# Antibody replacements against a Planktothrix 2Fe-2S protein

The target is a 2Fe-2S iron-sulfur cluster-binding protein from Planktothrix.

Target sequence: MDLTSSDSEINSQNNTPEIPVKTATIVFAKSGKTITCTENELILDVAEREGIPIPSSCRSGNCGTCQQKLIEGQIQYNNNPDAAKDLEPGMILTCSAQAINTVVIDA

Starting antibody Fv, numbered sequentially along each chain: VH: EVQLQQSGAELVRPGALVKLSCKASGFTIIDYFIHWVKQRPEQGLEWIGWIELQAGVTIYDPRFRGKASITADTSSNTAYLQLSSLTSEDAAVYYCATGKSGSIPHMAYWGQGTTLTVSA VL: DIQMTQSPSSLFASLGGKVTITCKASQDIDNDLAWFQHKPGKGPRLLIHYASTLQPGIPSRFSGSGSGRDYSFSISNLEPEDIATYYCLQSGAYSTFGGGTKLEIK

Co-folded model of the target and the binder:
């Protein structure tokens, strides 16, 4: 693990040696796409930029509209989304979830 | 031009292990999902699982866990299905199949099938 | 997981006629359903994906429809080459085939 600070020089993110944010991989199994991203990125944001259809509404974790099934792997939430405690087992809120290492989403 | 060429027919004994191959041409398997499907005449088609090599993920139908092992070798552009502890129930035709990434249908391209016979 | 009930298990029909095959899912599958043709000695052939979208090169006499849990597949103007077994497939991280429908034509 590279422990160099994420505060990169003003010149460029491309010139930042040793990025502290880990990469992550999301397999969107219904769409048949595998996307490399960072663990800081929200799964919904990754899906939207890659053209993967996931419904969204509040985007704050309050409504449950962005929920998707997590088939394998682990996620963490970037906030404390209220709707997460009401989800059926195996469901995650993609609008608040960040992938850890490798995850498979049924989307 | 996408093609999947499967290995030839196999005749094996009960309790043995067999490894079937599926060689791709016209695409690189690292960018695709490779599925395996079992076909017995009276049982129809049964989905076994898929491998995705970019992420290093393999998913199996629960009925095939412990029976099937799906692997691949990117250098030879070949996927494999290994079947262990063979019984007469494993005698079947086995297909590999794939589809293009995105919203393109899964299992649009199929191999020709490999017949597995299990006899004492 | 998801179960697919395909009906009927077999059909007998006349040339030039029309047949309809159905698949019912155990839960809403949001049109993630494909239809395949399978002939002995060959790999299955994808006909329709996303419930109703015809694959390139497939004749328009093949069609699919449905939503939610209930899906239908039809072949009109039946030809001798249509003799085959037909399967629906629910697609997702786990996939499930229907039990198949064997079509015979006079």
């Amino acid at each position: 693990m590279d422990l160099t600070s994420s505060d990169s020089e003003i010149n460029s993110q491309n010139n930042t040696p040793e990025i502290p944010v880990k990469t992550a991989t999301i397999v969107f199994a219904k769409s048949g796409k595998t996307i490399t991203c960072t663990e800081n990125e929200l799964i919904l944001d990754v899906a939207e930029r890659e053209g993967i259809p996931i419904p969204s509404s509040c985007r704050s974790g309050n409504c449950g509209t962005c929920q998707q099934k997590l088939i394998e792997g682990q996620i963490q939430y970037n906030n404390n989304p209220d709707a997460a405690k009401d989800l059926e087992p195996g469901m995650i809120l993609t609008c608040s979830a960040q992938a850890i290492n490798t995850v498979v989403i049924d989307a | 031009e996408v093609q999947l060429q499967q290995s030839g027919a196999e005749l094996v004994r009960p309790g043995a292990l067999v490894k079937l191959s599926c060689k791709a041409s016209g695409f690189t398997i690292i960018d695709y999902f490779i599925h395996w499907v079992k076909q017995r005449p009276e049982q129809g088609l049964e989905w076994i699982g898929w491998i995705e090599l970019q992420a290093g993920v393999t998913i199996y139908d629960p009925r095939f866990r412990g029976k099937a092992s799906i692997t691949a070798d990117t250098s030879s552009n070949t996927a494999y299905l290994q079947l262990s502890s063979l019984t007469s129930e494993d005698a079947a035709v086995y297909y590999c199949a794939t589809g293009k990434s995105g919203s393109i249908p899964h299992m649009a391209y199929w191999g020709q099938g490999t017949t597995l016979t299990v006899s004492a | 997981d998801i179960q697919m009930t395909q009906s009927p298990s077999s059909l007998f029909a006349s040339l030039g006629g029309k047949v309809t095959i159905t698949c019912k899912a155990s839960q809403d599958i949001d049109n993630d359903l494909a239809w395949f043709q399978h002939k002995p000695g060959k790999g299955p052939r994808l006909l329709i994906h996303y419930a109703s979208t015809l694959q390139p090169g497939i004749p328009s006499r093949f069609s699919g429809s449905g939503s939610g849990r209930d899906y239908s597949f039809s072949i009109s103007n039946l030809e001798p080459e249509d003799i085959a077994t037909y399967y629906c497939l629910q697609s997702g991280a786990y996939s499930t085939f229907g039990g198949g429908t064997k079509l015979e034509i006079k």

Every structure and every change in binding here is a computed prediction, not a measurement.

## Step 1: heavy p.His106Glu / light p.Ala93Lys

Heavy His106, in CDR-H3, hydrogen-bonds to the backbone of target Ala29 and Lys30. Light Ala93, in CDR-L3, rests against target Ile71 and Asp106, and its backbone hydrogen-bonds to Asp106.

In this model, the pair appears to leave the antibody far worse at binding, so the starting design remains the incumbent. The variant cannot be placed reliably on the target. Glutamate cannot normally donate a hydrogen bond as histidine can, and lysine may be too long for the alanine's space. Either could be responsible.

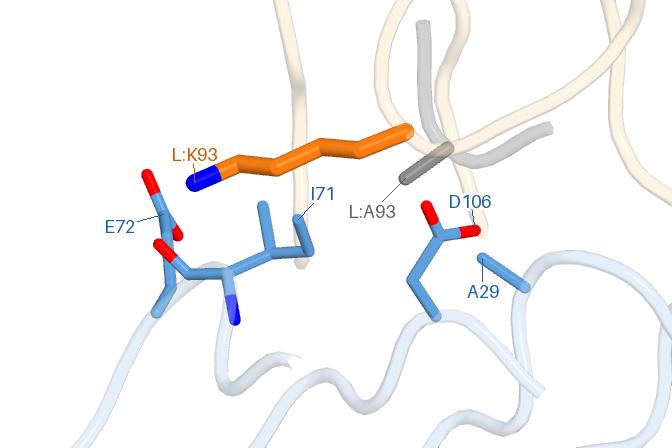
Light p.Ala93Lys laid onto the earlier pose, with the old side chain gray, the new one orange, and target Ala29, Ile71, Glu72 and Asp106 blue. In every panel, a dashed line is a polar contact in that particular model; the text counts only contacts that most of the models share.

## Step 2: heavy p.Gln54Asp

Heavy Gln54, in CDR-H2, lies against target Thr34.

The replacement leaves a much weaker predicted binder and is dropped. No dependable pose emerges. Aspartate is shorter, negatively charged and lacks the amide's hydrogen-bond donor, so the site may need glutamine's reach or its neutral tip.

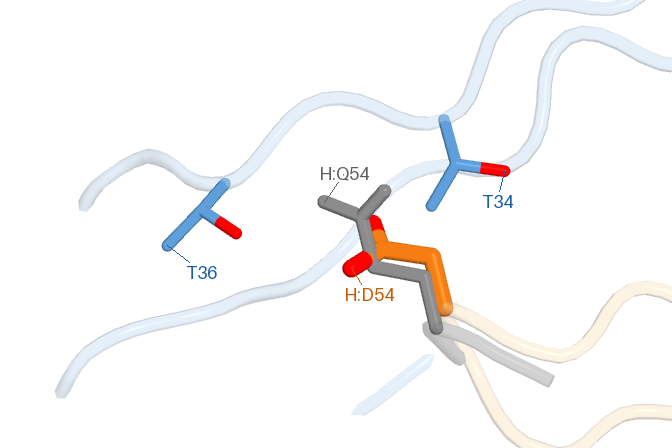
Heavy p.Gln54Asp laid onto the earlier pose, with target Thr34 and Thr36.

## Step 3: heavy p.Ser101Pro

Heavy Ser101, in CDR-H3, only grazes target Ser31 and Gly32.

Against the incumbent, proline likely loses on binding by a wide margin and is discarded. The model finds no convincing arrangement of the complex. Such faint contacts hardly explain the loss, but proline restricts the backbone and removes its NH group, which may distort the loop.

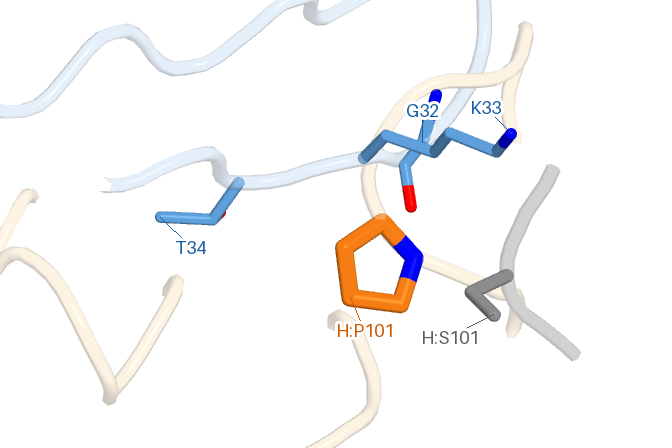
Heavy p.Ser101Pro laid onto the earlier pose, with target Gly32, Lys33 and Thr34.

## Step 4: heavy p.Ala55Gln/p.Ser101Tyr

Heavy Ala55, in CDR-H2, brushes target Thr25, Val27, Thr34 and Thr102, while heavy Ser101 skims target Ser31 and Gly32.

These replacements appear to make the modelled antibody far worse at binding, and the incumbent stays. The variant's position on the target is uncertain. Both side chains grow, so crowding is plausible, whether from glutamine against the target's strands or from the tyrosine ring near its loop.

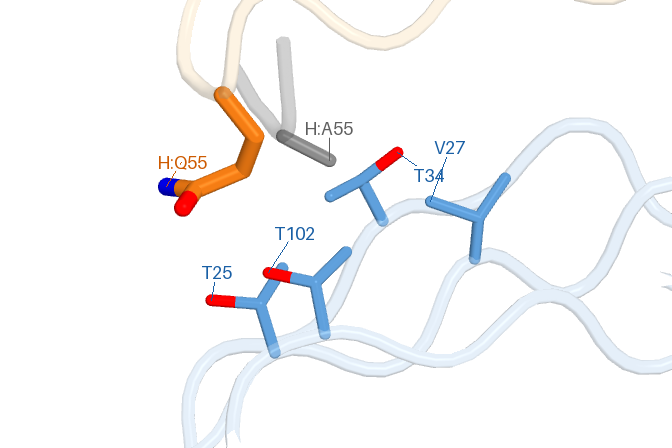
Heavy p.Ala55Gln laid onto the earlier pose, with target Thr25, Val27, Thr34 and Thr102.

## Step 5: light p.Asp32Ala/p.Tyr94Phe

Light Asp32, in CDR-L1, lies against target Lys30 and forms a salt bridge with it. Light Tyr94, in CDR-L3, leans on target Ile71.

The pair yields a much weaker binder in the prediction and is set aside. There is no trustworthy pose to inspect. Alanine removes a polar partner for the lysine, and phenylalanine keeps the ring but loses the hydroxyl. This step cannot separate the two effects.

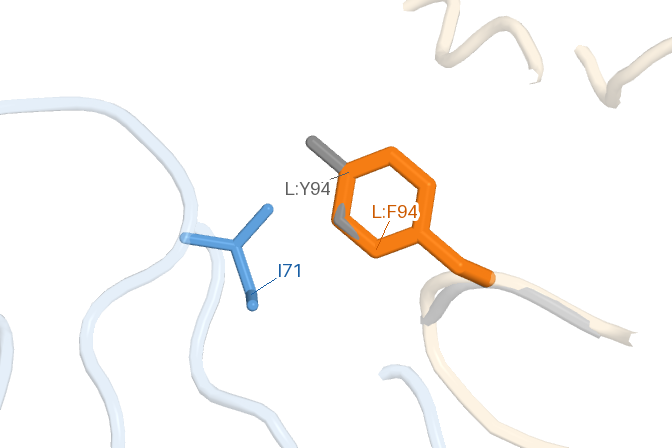
Light p.Tyr94Phe laid onto the earlier pose, with target Ile71.

## Step 6: heavy p.Glu52Asn

Heavy Glu52, in CDR-H2, presses against target Thr34 and hydrogen-bonds to it.

Against the incumbent, asparagine likely wins on binding, and this variant takes over. Asn52 keeps the hydrogen bond with less close packing. Nearby, heavy Gln54 gains a hydrogen bond to the backbone of target Thr34, while heavy Phe33 loses its contact with target Ala29. The shorter, neutral amide may let CDR-H2 settle against the strand without having to bury a charge.

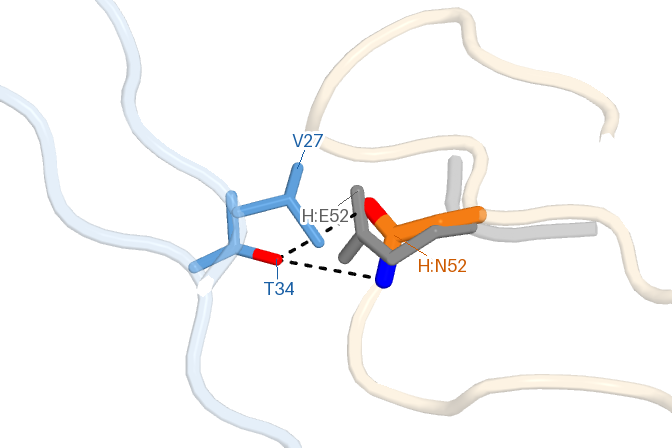
Heavy p.Glu52Asn, with target Val27 and Thr34.

## Step 7: heavy p.Ser103Leu / light p.Asp32Gln

Heavy Ser103, in CDR-H3, makes glancing contact with target Ser31, Gly32 and Lys33. Light Asp32 holds its salt bridge to target Lys30.

In this model, the pair appears to leave the antibody worse at binding, and it is not kept. Leu103 finds no lasting contact, and Gln32 touches the lysine without a salt bridge. An exposed hydrophobic leucine or a poorer fit of the longer glutamine could each account for the decline.

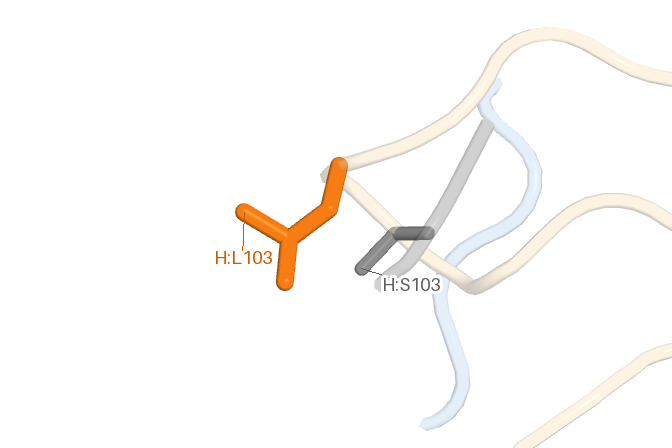
Heavy p.Ser103Leu, with the old binder laid onto the new pose and no target residue close enough to draw.

## Step 8: heavy p.Ser103Thr

Heavy Ser103 again starts at the fringe of target Ser31, Gly32 and Lys33.

Threonine leaves an about equally good predicted binder, so the incumbent keeps its serine. Thr103 makes no persistent contact with the target. The serine's light touches probably contribute little, and another small hydroxyl side chain serves about as well.

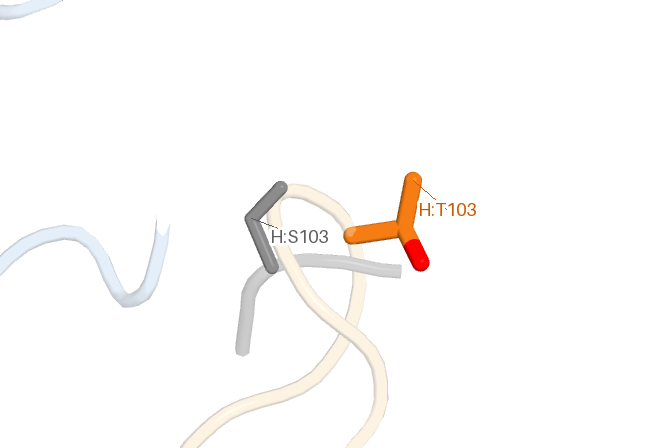
Heavy p.Ser103Thr, with the old binder laid onto the new pose and no target residue near enough to show.

## Step 9: heavy p.Tyr32His / light p.Ser91Phe

Heavy Tyr32, in CDR-H1, has no regular contact with the target. Light Ser91, in CDR-L3, just reaches target Lys30.

Against the incumbent, the pair likely wins on binding, and both replacements carry forward. His32 stays clear of the target and Phe91 only grazes the lysine, so the contacts do not explain the gain. Better support for the loops is possible, but neither replacement can be credited alone.

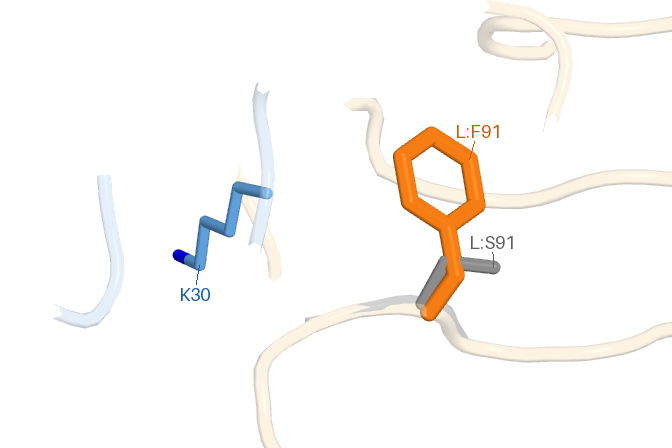
Light p.Ser91Phe, with target Lys30.

## Step 10: light p.Phe91Ala/p.Tyr94Ile

Light Phe91 brushes target Lys30, and light Tyr94 rests on target Ile71.

The modelled antibody appears worse at binding with these replacements, and the incumbent stands. Ala91 still skims the lysine, but Ile94 no longer stays in contact with Ile71. A short, branched side chain may lack the ring's reach, though removing bulk at light position 91 could also loosen CDR-L3.

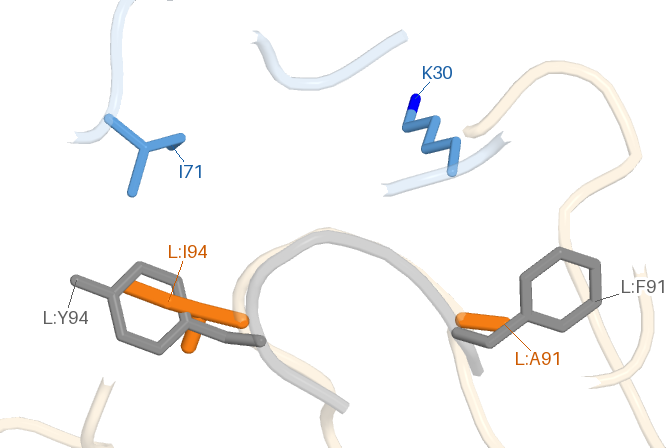
Light p.Phe91Ala/p.Tyr94Ile, with target Lys30 and Ile71.

## Step 11: light p.Asp32Asn

Light Asp32 both touches target Lys30 and pairs with its charge.

Asparagine leaves a binder predicted to be about equally good, and the incumbent retains aspartate. Asn32 keeps the contact but gives up the salt bridge. The charge therefore seems dispensable when size and polarity are preserved. This cautions against blaming the lost salt bridge alone for steps 5 and 7.

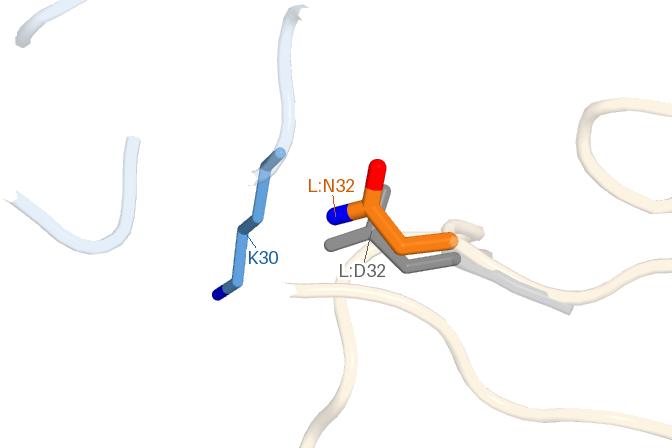
Light p.Asp32Asn, with target Lys30.

## Step 12: heavy p.Ser101Gln/p.Met107Phe

Heavy Ser101 and Met107 both belong to CDR-H3, and neither consistently touches the target in the incumbent.

The pair likely wins on binding and becomes the new incumbent. Neither new side chain makes lasting contact, but others shift. Heavy Phe33 regains target Ala29 and heavy Pro105 settles against target Ser31, while heavy His106 loses its hydrogen bond to the backbone of target Lys30. The benefit is probably indirect, through the shape of CDR-H3, and cannot be assigned to either replacement alone.

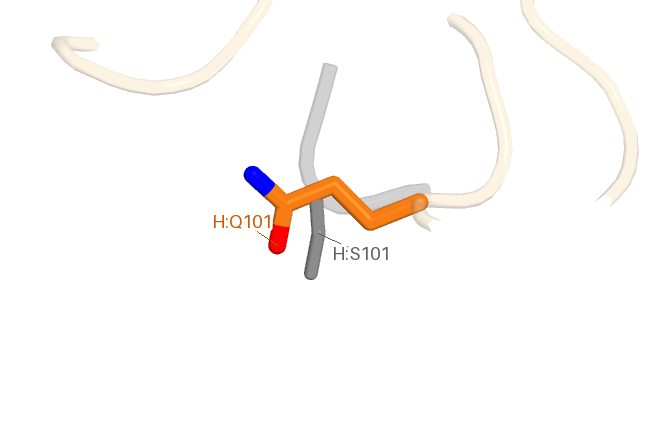
Heavy p.Ser101Gln, with no target residue close enough to draw.

## Step 13: light p.Phe91Pro/p.Ala93Ile

Light Phe91 lightly touches target Lys30. Light Ala93 nestles against target Ile71 and Asp106, with a backbone hydrogen bond to the latter.

In this model, the pair appears to leave the antibody far worse at binding, and it is rejected. Pro91 drifts out of contact. Ile93 still meets Ile71 but loses both the packing and the hydrogen bond with Asp106. Isoleucine's bulk may push the backbone away, or proline may reshape the loop.

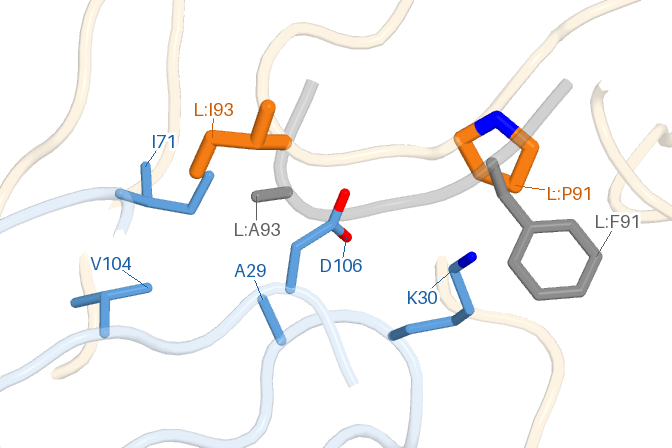
Light p.Phe91Pro/p.Ala93Ile, with target Ala29, Lys30, Ile71, Val104 and Asp106.

## Step 14: heavy p.Asn52Ser / light p.Gly92Leu

Heavy Asn52 hydrogen-bonds to target Thr34. Light Gly92, in CDR-L3, passes close by target Ala29, Lys30 and Asp106.

The replacements leave a much weaker predicted binder, so the incumbent is unchanged. The model cannot settle on a pose. Serine may be too short to reach the threonine, while leucine may crowd the target or disfavor a backbone shape that glycine allows.

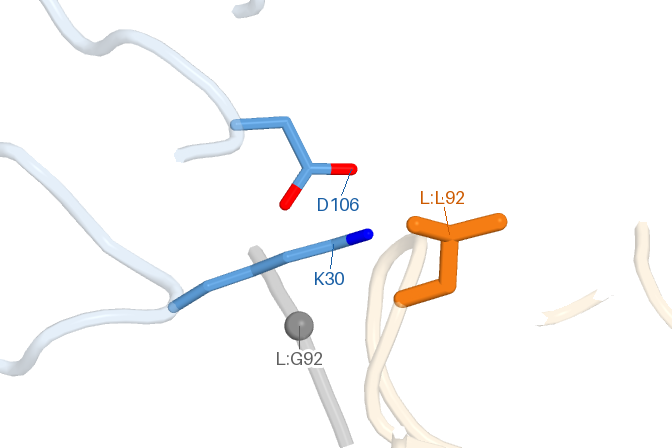
Light p.Gly92Leu laid onto the earlier pose, with target Lys30 and Asp106.

## Step 15: heavy p.Asn52Leu/p.Val57Tyr

Heavy Asn52 supplies its hydrogen bond to target Thr34, and heavy Val57, also in CDR-H2, sits against target Val104.

Against the incumbent, the pair likely loses on binding and is not adopted. Leu52 trades its hydrogen bond for contact with target Val27. Tyr57 spreads across target Glu72, Thr102 and Val104 and hydrogen-bonds to the backbone of Thr102. Heavy Gln54, however, loses its bond to the Thr34 backbone. The added contacts apparently fail to offset the lost bonds at Thr34, though tyrosine's own effect is unresolved.

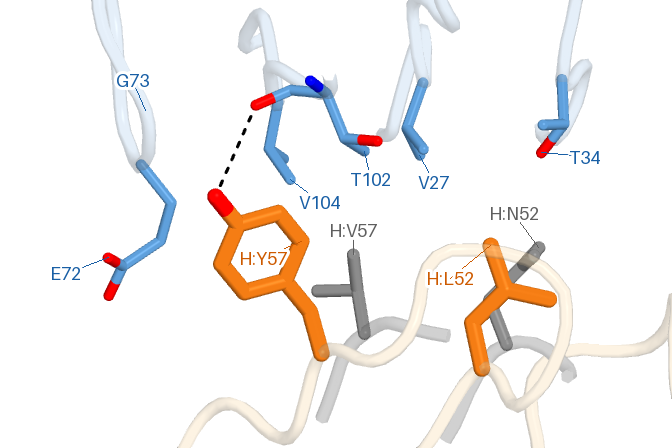
Heavy p.Asn52Leu/p.Val57Tyr, with target Val27, Thr34, Glu72, Gly73, Thr102 and Val104.

## The resulting antibody

The best design comes from step 12 and carries heavy p.Tyr32His/p.Glu52Asn/p.Ser101Gln/p.Met107Phe and light p.Ser91Phe. It is predicted to bind far better than the starting antibody, and its interface is modelled with confidence.

Final sequence: VH: EVQLQQSGAELVRPGALVKLSCKASGFTIIDHFIHWVKQRPEQGLEWIGWINLQAGVTIYDPRFRGKASITADTSSNTAYLQLSSLTSEDAAVYYCATGKQGSIPHFAYWGQGTTLTVSA VL: DIQMTQSPSSLFASLGGKVTITCKASQDIDNDLAWFQHKPGKGPRLLIHYASTLQPGIPSRFSGSGSGRDYSFSISNLEPEDIATYYCLQFGAYSTFGGGTKLEIK

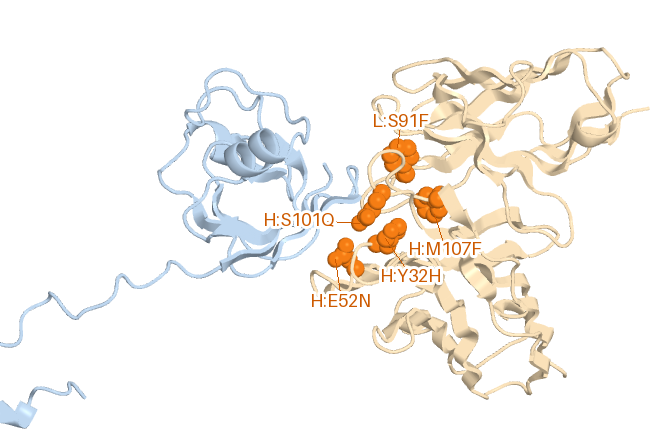
The whole final complex, with the target pale blue, the antibody pale orange and the side chains that differ from the start as orange spheres.

## What this target wants

At target Thr34, the predictions favor neutral amides at heavy positions 52 and 54, hydrogen-bonding to the threonine. Hydrophobic side chains cover the neighboring surface: heavy Phe33 meets target Val27, Ala29 and Gly32, heavy Trp50 and Val57 meet target Val104, and heavy Ile59 meets target Glu72. These are never varied alone, so their support is structural.

Along the target's Ala29 to Ser31 loop, the favored design keeps heavy His106 bonded to the Ala29 backbone and heavy Pro105 against Ser31. Target Lys30 accepts aspartate or asparagine at light position 32. Near target Ile71 and Asp106, the predictions favor small residues at light positions 92 and 93 and tyrosine at 94, although that evidence comes from paired replacements. The same caveat applies to heavy His32, Gln101 and Phe107 and light Phe91, which accompany gains with little or no direct contact.

The clearest things to avoid are aspartate at heavy position 54 and proline at heavy position 101. The predictions also argue against enlarging the small residues that lie close to the target, and against trading the Thr34 hydrogen bonds for extra packing.